Client: The target is the protein "Sensors of blue-light using FAD" from Maricaulis, or possibly one domain of it.

Target sequence: MLLCQFAFYSRRTWTAADKAEDERYLRDILDAGLRNNPAHGLTGVLLVDGPHFVQVLEGRRSPLYRTLKRIENNPHHGDLVLTGYSEVSERMFGDWSVFVRTPPDGLAGTPWIPNPQLATHGQLVDIARRVSTLTTGVTQILPSEPARREG

Starting minibinder: GEDVFDLSDLSEEELEDPVEEFMDSYEEFKEKLEDIDDIEDEEEYEEEVEDLIEDVSASFFFLLVKRNNRRPRLKGIHKKIRKVVKKVLKRLQ

Predicted complex (target, then binder):
Amino acid sequence: MLLCQFAFYSRRTWTAADKAEDERYLRDILDAGLRNNPAHGLTGVLLVDGPHFVQVLEGRRSPLYRTLKRIENNPHHGDLVLTGYSEVSERMFGDWSVFVRTPPDGLAGTPWIPNPQLATHGQLVDIARRVSTLTTGVTQILPSEPARREG
Amino acid sequence: GEDVFDLSDLSEEELEDPVEEFMDSYEEFKEKLEDIDDIEDEEEYEEEVEDLIEDVSASFFFLLVKRNNRRPRLKGIHKKIRKVVKKVLKRLQ
Repeated sequence: MLLCQFAFYSRRTWTAADKAEDERYLRDILDAGLRNNPAHGLTGVLLVDGPHFVQVLEGRRSPLYRTLKRIENNPHHGDLVLTGYSEVSERMFGDWSVFVRTPPDGLAGTPWIPNPQLATHGQLVDIARRVSTLTTGVTQILPSEPARREG
Repeated sequence: GEDVFDLSDLSEEELEDPVEEFMDSYEEFKEKLEDIDDIEDEEEYEEEVEDLIEDVSASFFFLLVKRNNRRPRLKGIHKKIRKVVKKVLKRLQ
């Protein structure tokens, strides 16, 4: 079985009137990934940092391609760019999860991904690895419900 | 890093070499296509054809990414790949 890993970046395309509307749009993206990616044997992370999305995904080529197609067809992901891919011998991540940058109240904090188009593929993967281990400045990973299906 | 390009901008002429490279490794898909031709149930047949198109599309997409050494923008690429894959599958029949 050939295991592949790739990364891509995109940006949110909506402009919300208030925070609640923004969270509804974002929730739809997160829930789709939290439901579908585990069901198809995909592991990795989605980073959400202001307007930017960065995702690293791992799995077999056909499920990976189907997921890219789903994301490309989602109107809430804009300017989707694949930064690179590789065949790997082991998974970097244990499951698929979401990390949203949430600086502490009263602090602006430093973005994880100020300009994803300027980062190399390796830098984006390294950012994803480091963010997945953070305990501060990161708020909840909210899976809608773990998938238990065999793919 | 902004060596980004739209794979959808590739002409049919620019796709000829990748198609020919892909055809050199098509044996697995030809066998699957022959198995699908034996399916009598029309609904099952169409489901299996769609599954094959998706598998071939995945393989062809990653071949294109491997060949180009640039960052593909993914807008519209899946529709173009699907068209190319359908043409390839017709050549195998």

Consultant: Every structure and binding change here is a computational prediction rather than an observation.

Client: What does Glu54→Met + Phe61→His + Arg73→Pro do to the binder?

Consultant: Predicted binding is greatly reduced. In the parent sequence, Glu54 in helix 3 and loop residue Arg73 form salt bridges with target Lys69 and Asp79, while Phe61 rests against target Tyr65, Leu68 and Leu82. Losing both charges and making position 61 more polar could all hurt, but the variant has no reliable placement to inspect.

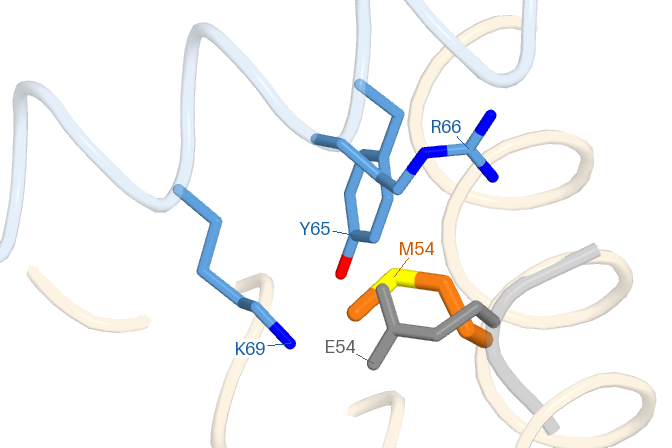
Glu54→Met laid onto the parent's pose near target Tyr65, Arg66 and Lys69, with the old side chain gray, the new orange and target residues blue. Dashes in these pictures mark polar contacts in a single prediction; the text counts only contacts that most of the models share.

Client: And Ala58→Arg + Ser59→Val + Arg71→His + Lys75→Phe?

Consultant: Computed binding goes far down, again without a dependable pose. Ala58 in helix 3 lies against target Ser62 and Tyr65, where arginine may fit poorly. Loop residue Arg71 touches target Thr83 and hydrogen-bonds to the Ala119 backbone, whereas Ser59 and Lys75 only graze the target.

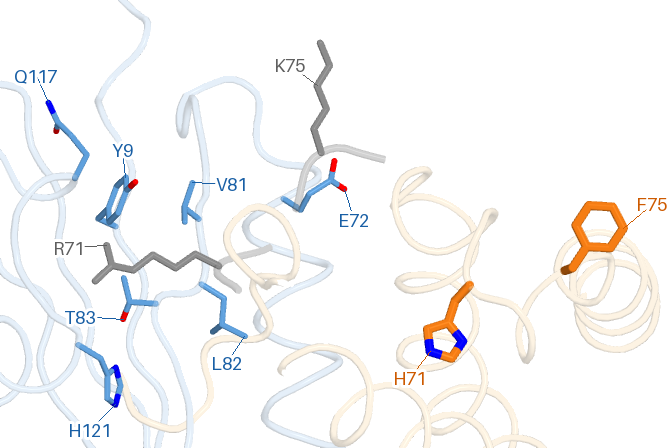
Arg71→His and Lys75→Phe laid onto the parent's pose near target Glu72, Thr83 and Gln117.

Client: What about Ala58→Gly + Arg71→Tyr + Ile81→Leu?

Consultant: This variant is predicted to bind much more weakly, and its placement is uncertain. Glycine removes the methyl group facing target Tyr65 and may loosen helix 3. Tyrosine replaces Arg71's charged, hydrogen-bonding tip, while Ile81 in helix 4 has little contact to lose.

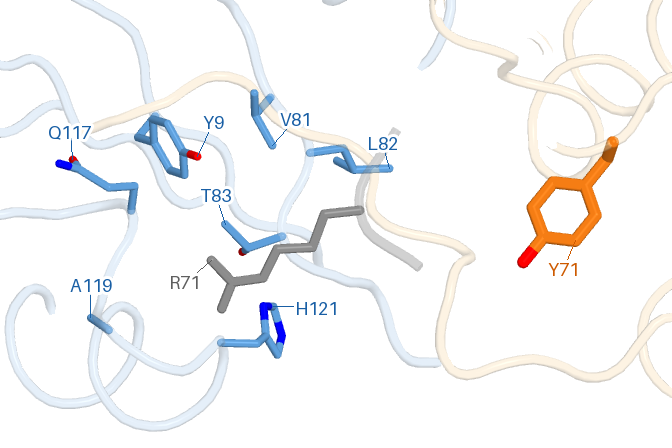
Arg71→Tyr laid onto the parent's pose near target Thr83, Gln117 and Ala119.

Client: How does Val4→Phe + Leu7→Arg + Pro72→Phe fare?

Consultant: Predicted binding is improved, making this the parent sequence. Position 4 in helix 1 leaves target Val81, but neighbouring Phe5 now meets target Val81 and Gln117. In the loops, Arg7 makes no lasting contact, and Phe72 keeps proline's packing and backbone hydrogen bond with target Leu82. The repacking may help, though no single swap can be credited.

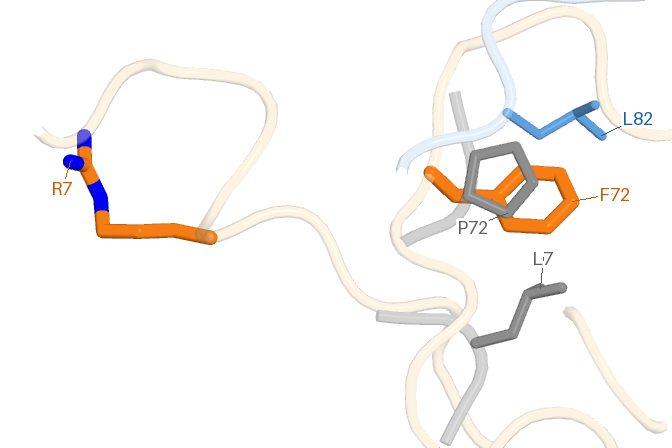
Pro72→Phe and Leu7→Arg, with target Leu82.

Client: What happens with Phe5→Leu + Phe72→Thr + Arg73→Lys + Leu74→Phe?

Consultant: Computed binding goes down. Leu5 loses Phe5's contacts, and Thr72 keeps the backbone bond to target Leu82 but no longer packs against it. Those losses may outweigh loop residue Phe74's added reach to target Leu68 and Glu72. Position 73 stays peripheral.

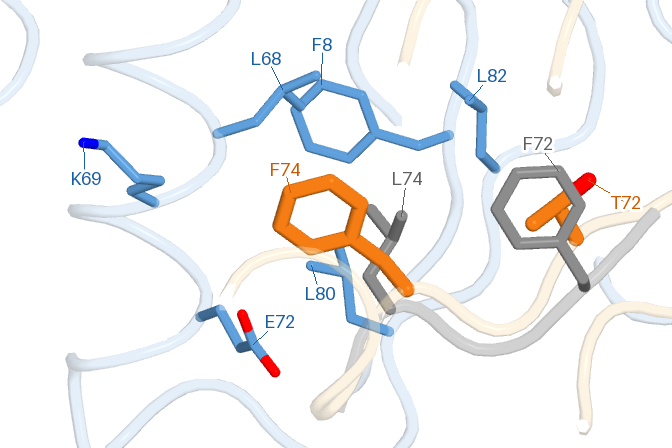
Leu74→Phe and Phe72→Thr beside target Leu68, Glu72, Leu80 and Leu82.

Client: And Gly1→Gln + Phe62→Asp + Leu74→Trp?

Consultant: Predicted binding is reduced. Phe62 in helix 3 covers target Cys4, Phe6, Arg61 and Tyr85. Aspartate bonds with the latter two but leaves the others and sits near negatively charged target Glu87, probably a poor trade. Trp74 adds a hydrogen bond to target Glu72, and position 1 stays off the interface.

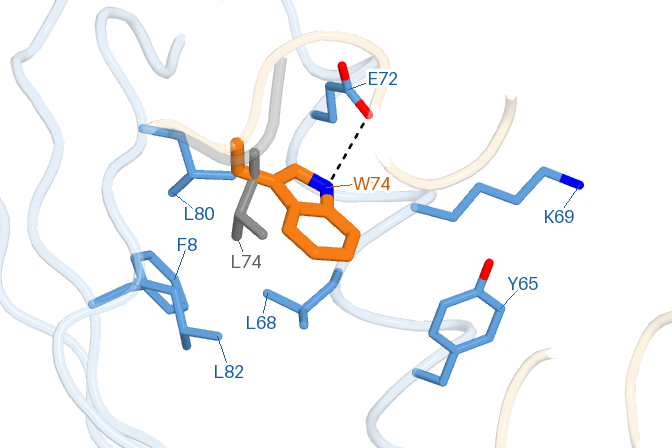
Leu74→Trp beside target Tyr65, Leu68, Glu72 and Leu80.

Client: What of Asp6→Arg + Ala58→Trp + Arg71→Phe + Arg73→Tyr?

Consultant: Computed binding drops sharply, with no trustworthy pose. Tryptophan may be too large for Ala58's place against target Tyr65, and phenylalanine cannot reproduce Arg71's hydrogen bonds to the target backbone at Gln117 and Ala119. Binder Asp6 and Arg73 have little contact beforehand.

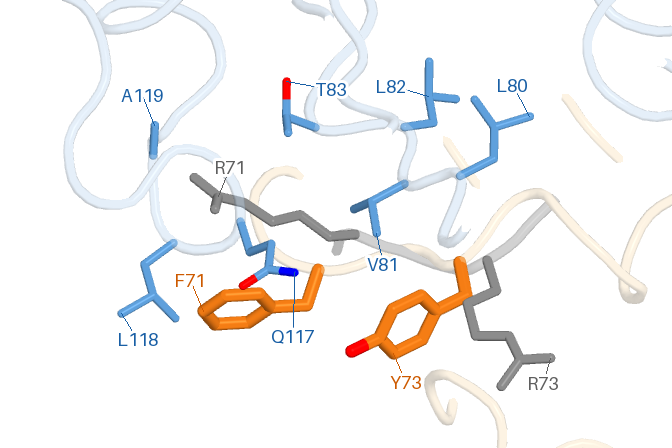
Arg71→Phe and Arg73→Tyr near target Val81, Thr83, Gln117 and Ala119.

Client: How about Phe5→Met + Leu74→Pro + Ile81→Phe?

Consultant: It is predicted to bind far more weakly. Leu74 shares a backbone hydrogen bond with target Leu80. Proline, lacking an amide hydrogen, still packs there but loses the bond, which plausibly loosens the loop. Met5 also gives up Phe5's contacts, while Phe81 only brushes target Tyr65.

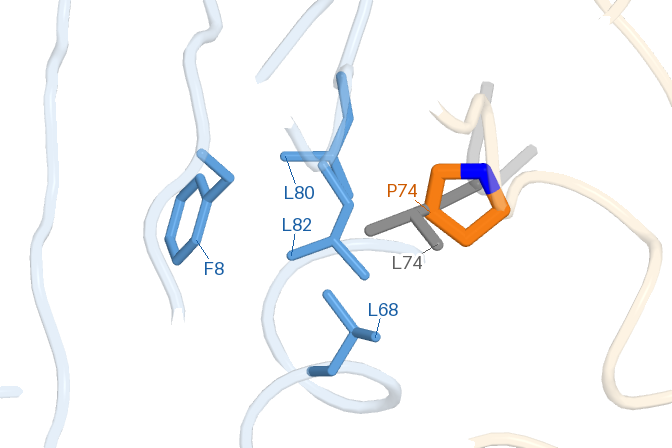
Leu74→Pro beside target Leu68, Leu80 and Leu82.

Client: What comes of Phe61→Ile + Lys66→Val + Arg71→Leu + Arg73→Lys?

Consultant: Predicted binding is greatly reduced, and the binder sits differently. Phe61 touches target Phe6, Tyr65 and Leu68, whereas Ile61 reaches only Tyr65. Leu71 abandons arginine's partners for target Leu68, Glu72, Leu80 and Leu82. With the pose shifted, individual effects are hard to separate.

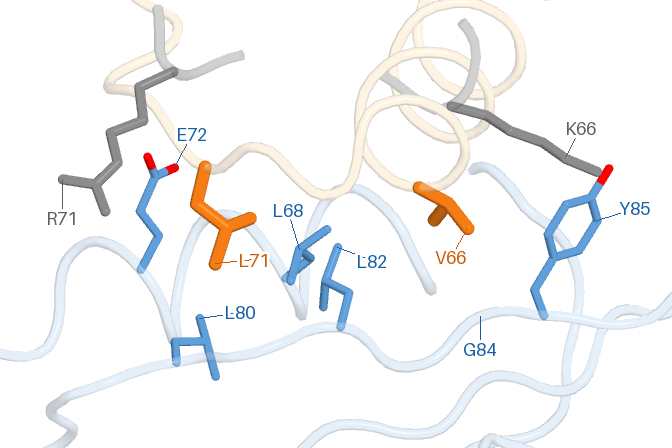
Arg71→Leu and Lys66→Val, with the old binder laid onto the new pose, near target Leu68, Leu82 and Tyr85.

Client: And Phe5→His + Asp6→Asn + Ser57→Tyr + Gly76→Lys?

Consultant: Computed binding falls steeply. His5 loses the packing on target Val81 and Gln117, while Tyr57, like serine, touches target Tyr65. The backbone hydrogen bond to target Glu72 passes from binder position 76 to Lys75, suggesting that glycine permits a loop shape that lysine disfavors.

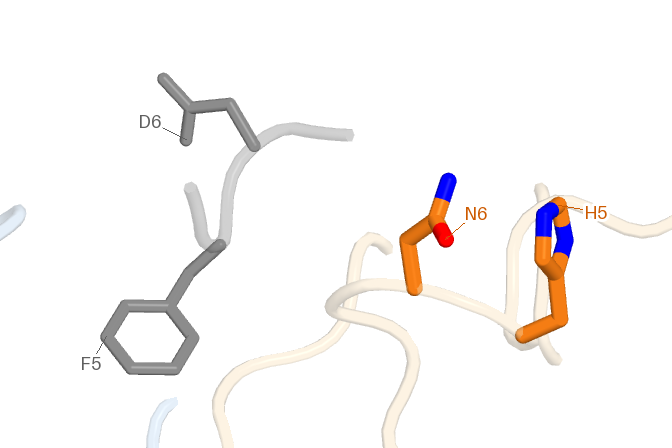
Phe5→His and Asp6→Asn, with the old binder laid onto the new pose and no target residue close enough to draw.

Client: What does Phe5→Tyr + Phe61→Leu + Lys66→Gly give?

Consultant: Much weaker predicted binding. Tyr5 loses hold of the target, Leu61 keeps only target Tyr65, and Gly66 scarcely reaches target Tyr85, which lysine's long side chain lies against. The combined loss of packing probably matters, and glycine may also destabilize helix 3.

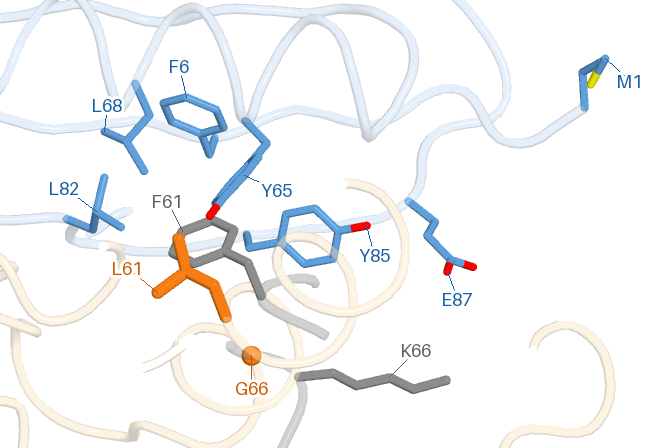
Phe61→Leu and Lys66→Gly near target Phe6, Tyr65, Leu68 and Tyr85.

Client: What about Gly1→Asn + Glu54→Asp + Arg71→Pro + His78→Phe?

Consultant: This variant is predicted to bind more tightly and becomes the parent sequence. In helix 4, His78 hydrogen-bonds to target Tyr65 and touches Lys69; phenylalanine instead nestles among target Tyr65, Leu68, Lys69 and Glu72. That broader packing may offset losses elsewhere. Asp54 keeps the salt bridge to target Lys69 but not Arg66, and Pro71 touches target Thr83 without arginine's hydrogen bonds.

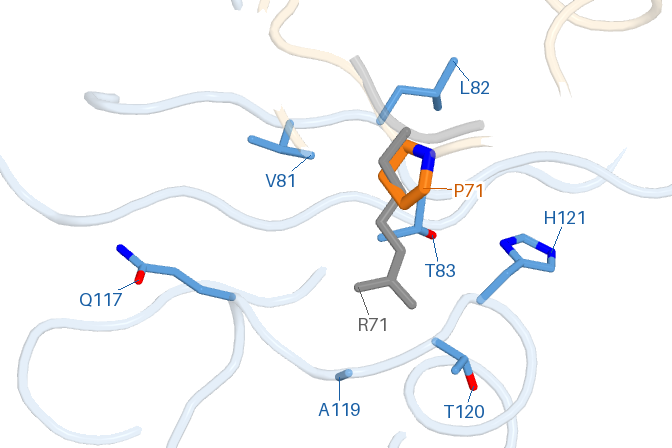
Arg71→Pro near target Thr83, Gln117 and Ala119.

Client: And Ser57→Tyr + Ala58→Ile + Phe62→Trp + Pro71→Ile?

Consultant: Predicted binding is essentially unchanged, so the parent sequence stays. Ile58 adds contact with target Ser62, and Ile71 with target Val81. However, Trp62 loses target Cys4 and Phe6, and Tyr57 only skims target Tyr65. Gains and losses may cancel.

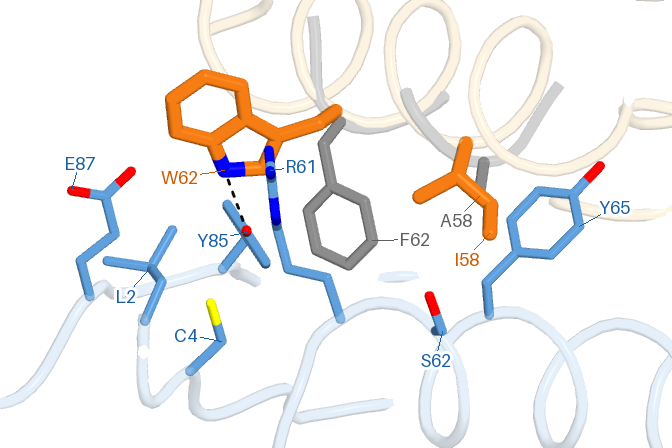
Phe62→Trp and Ala58→Ile near target Arg61, Ser62, Tyr65 and Tyr85.

Client: How does Ser57→Gly + Phe61→Leu + Phe62→Ile + Ile77→Leu do?

Consultant: Computed binding goes up, giving a new parent sequence. Leu61 keeps target Tyr65 and trades target Phe6 and Leu68 for Leu82. Ile62 retains target Phe6, Arg61 and Tyr85, while Gly57 and Leu77 make little or no contact. Binder Glu28 gains a salt bridge to target Arg61, though binder Lys32 brings a like charge nearby. Smaller side chains may seat helix 3 better, but Leu61 also appears in an earlier variant with much weaker predicted binding, so its companions seem to matter.

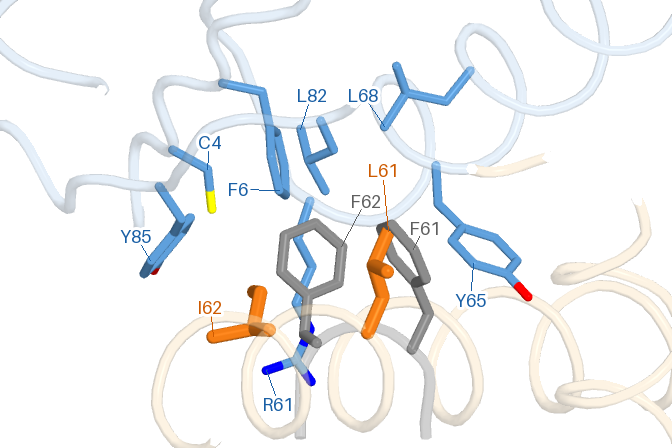
Phe62→Ile and Phe61→Leu near target Phe6, Arg61, Tyr65, Leu82 and Tyr85.

Client: What happens with Asn1→Ser + Arg7→Leu + Ile62→Phe + Phe78→His?

Consultant: Predicted binding is greatly reduced. His78 hydrogen-bonds to target Glu72 but loses the packing on target Tyr65 and Leu68, and binder Glu28 and Asp55 lose their salt bridges to target Arg61. Phe62 keeps isoleucine's partners, and positions 1 and 7 remain off the interface. This supports phenylalanine at 78 without isolating its effect.

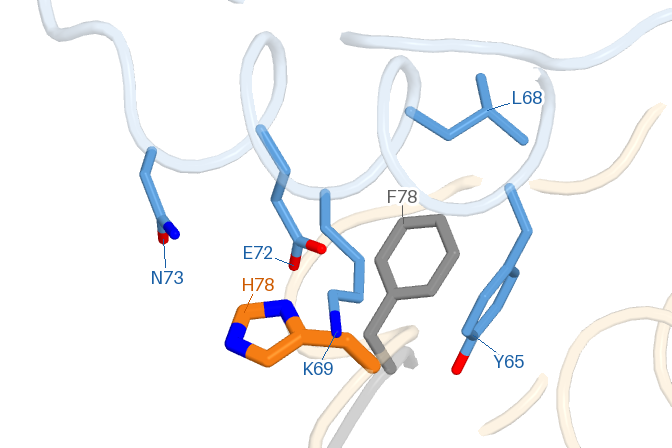
Phe78→His beside target Tyr65, Leu68, Lys69 and Glu72.

Client: Which design is best overall?

Consultant: The one carrying Gly1→Asn + Val4→Phe + Leu7→Arg + Glu54→Asp + Ser57→Gly + Phe61→Leu + Phe62→Ile + Arg71→Pro + Pro72→Phe + Ile77→Leu + His78→Phe. It is predicted to bind far more tightly than the start, with a confidently modelled interface.

Final sequence: NEDFFDRSDLSEEELEDPVEEFMDSYEEFKEKLEDIDDIEDEEEYEEEVEDLIDDVGASFLILLVKRNNRPFRLKGLFKKIRKVVKKVLKRLQ

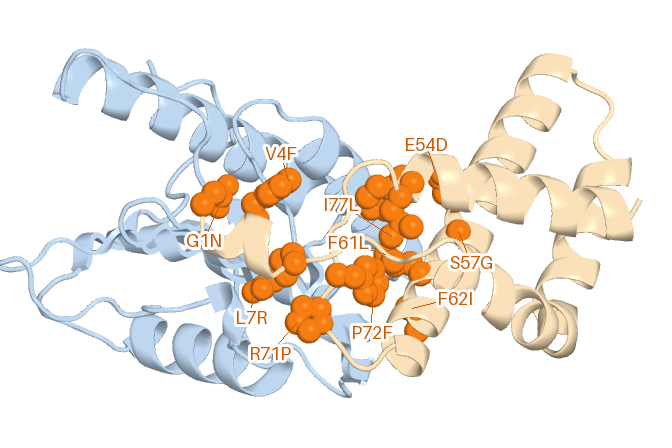
The whole final complex, with the target pale blue, the binder pale orange and side chains that differ from the start as orange spheres.

Client: What does this target want from a binder?

Consultant: The predictions favor nonpolar side chains over target Phe6, Tyr65, Leu68, Leu82 and Tyr85, supplied by binder Leu61, Ile62, Val65 and Phe78, with Lys66's long side chain alongside. They also favor a loop whose Phe72 and Leu74 pair backbone to backbone with target Leu82 and Leu80, and whose Gly76 bonds to target Glu72. Around that core, acidic binder residues 28, 54 and 55 meet target Arg61, Arg66 and Lys69, and binder Arg73 meets target Asp79.

Because the swaps come in groups, the cautions are inferences. In the binder, the predictions argue against proline or large aromatics at 74, aspartate at 62, histidine at 78, and replacing Phe5, Lys66 or Gly76. At 58, alanine suits and isoleucine appears tolerated, while glycine, arginine and tryptophan all accompany much weaker predicted binding.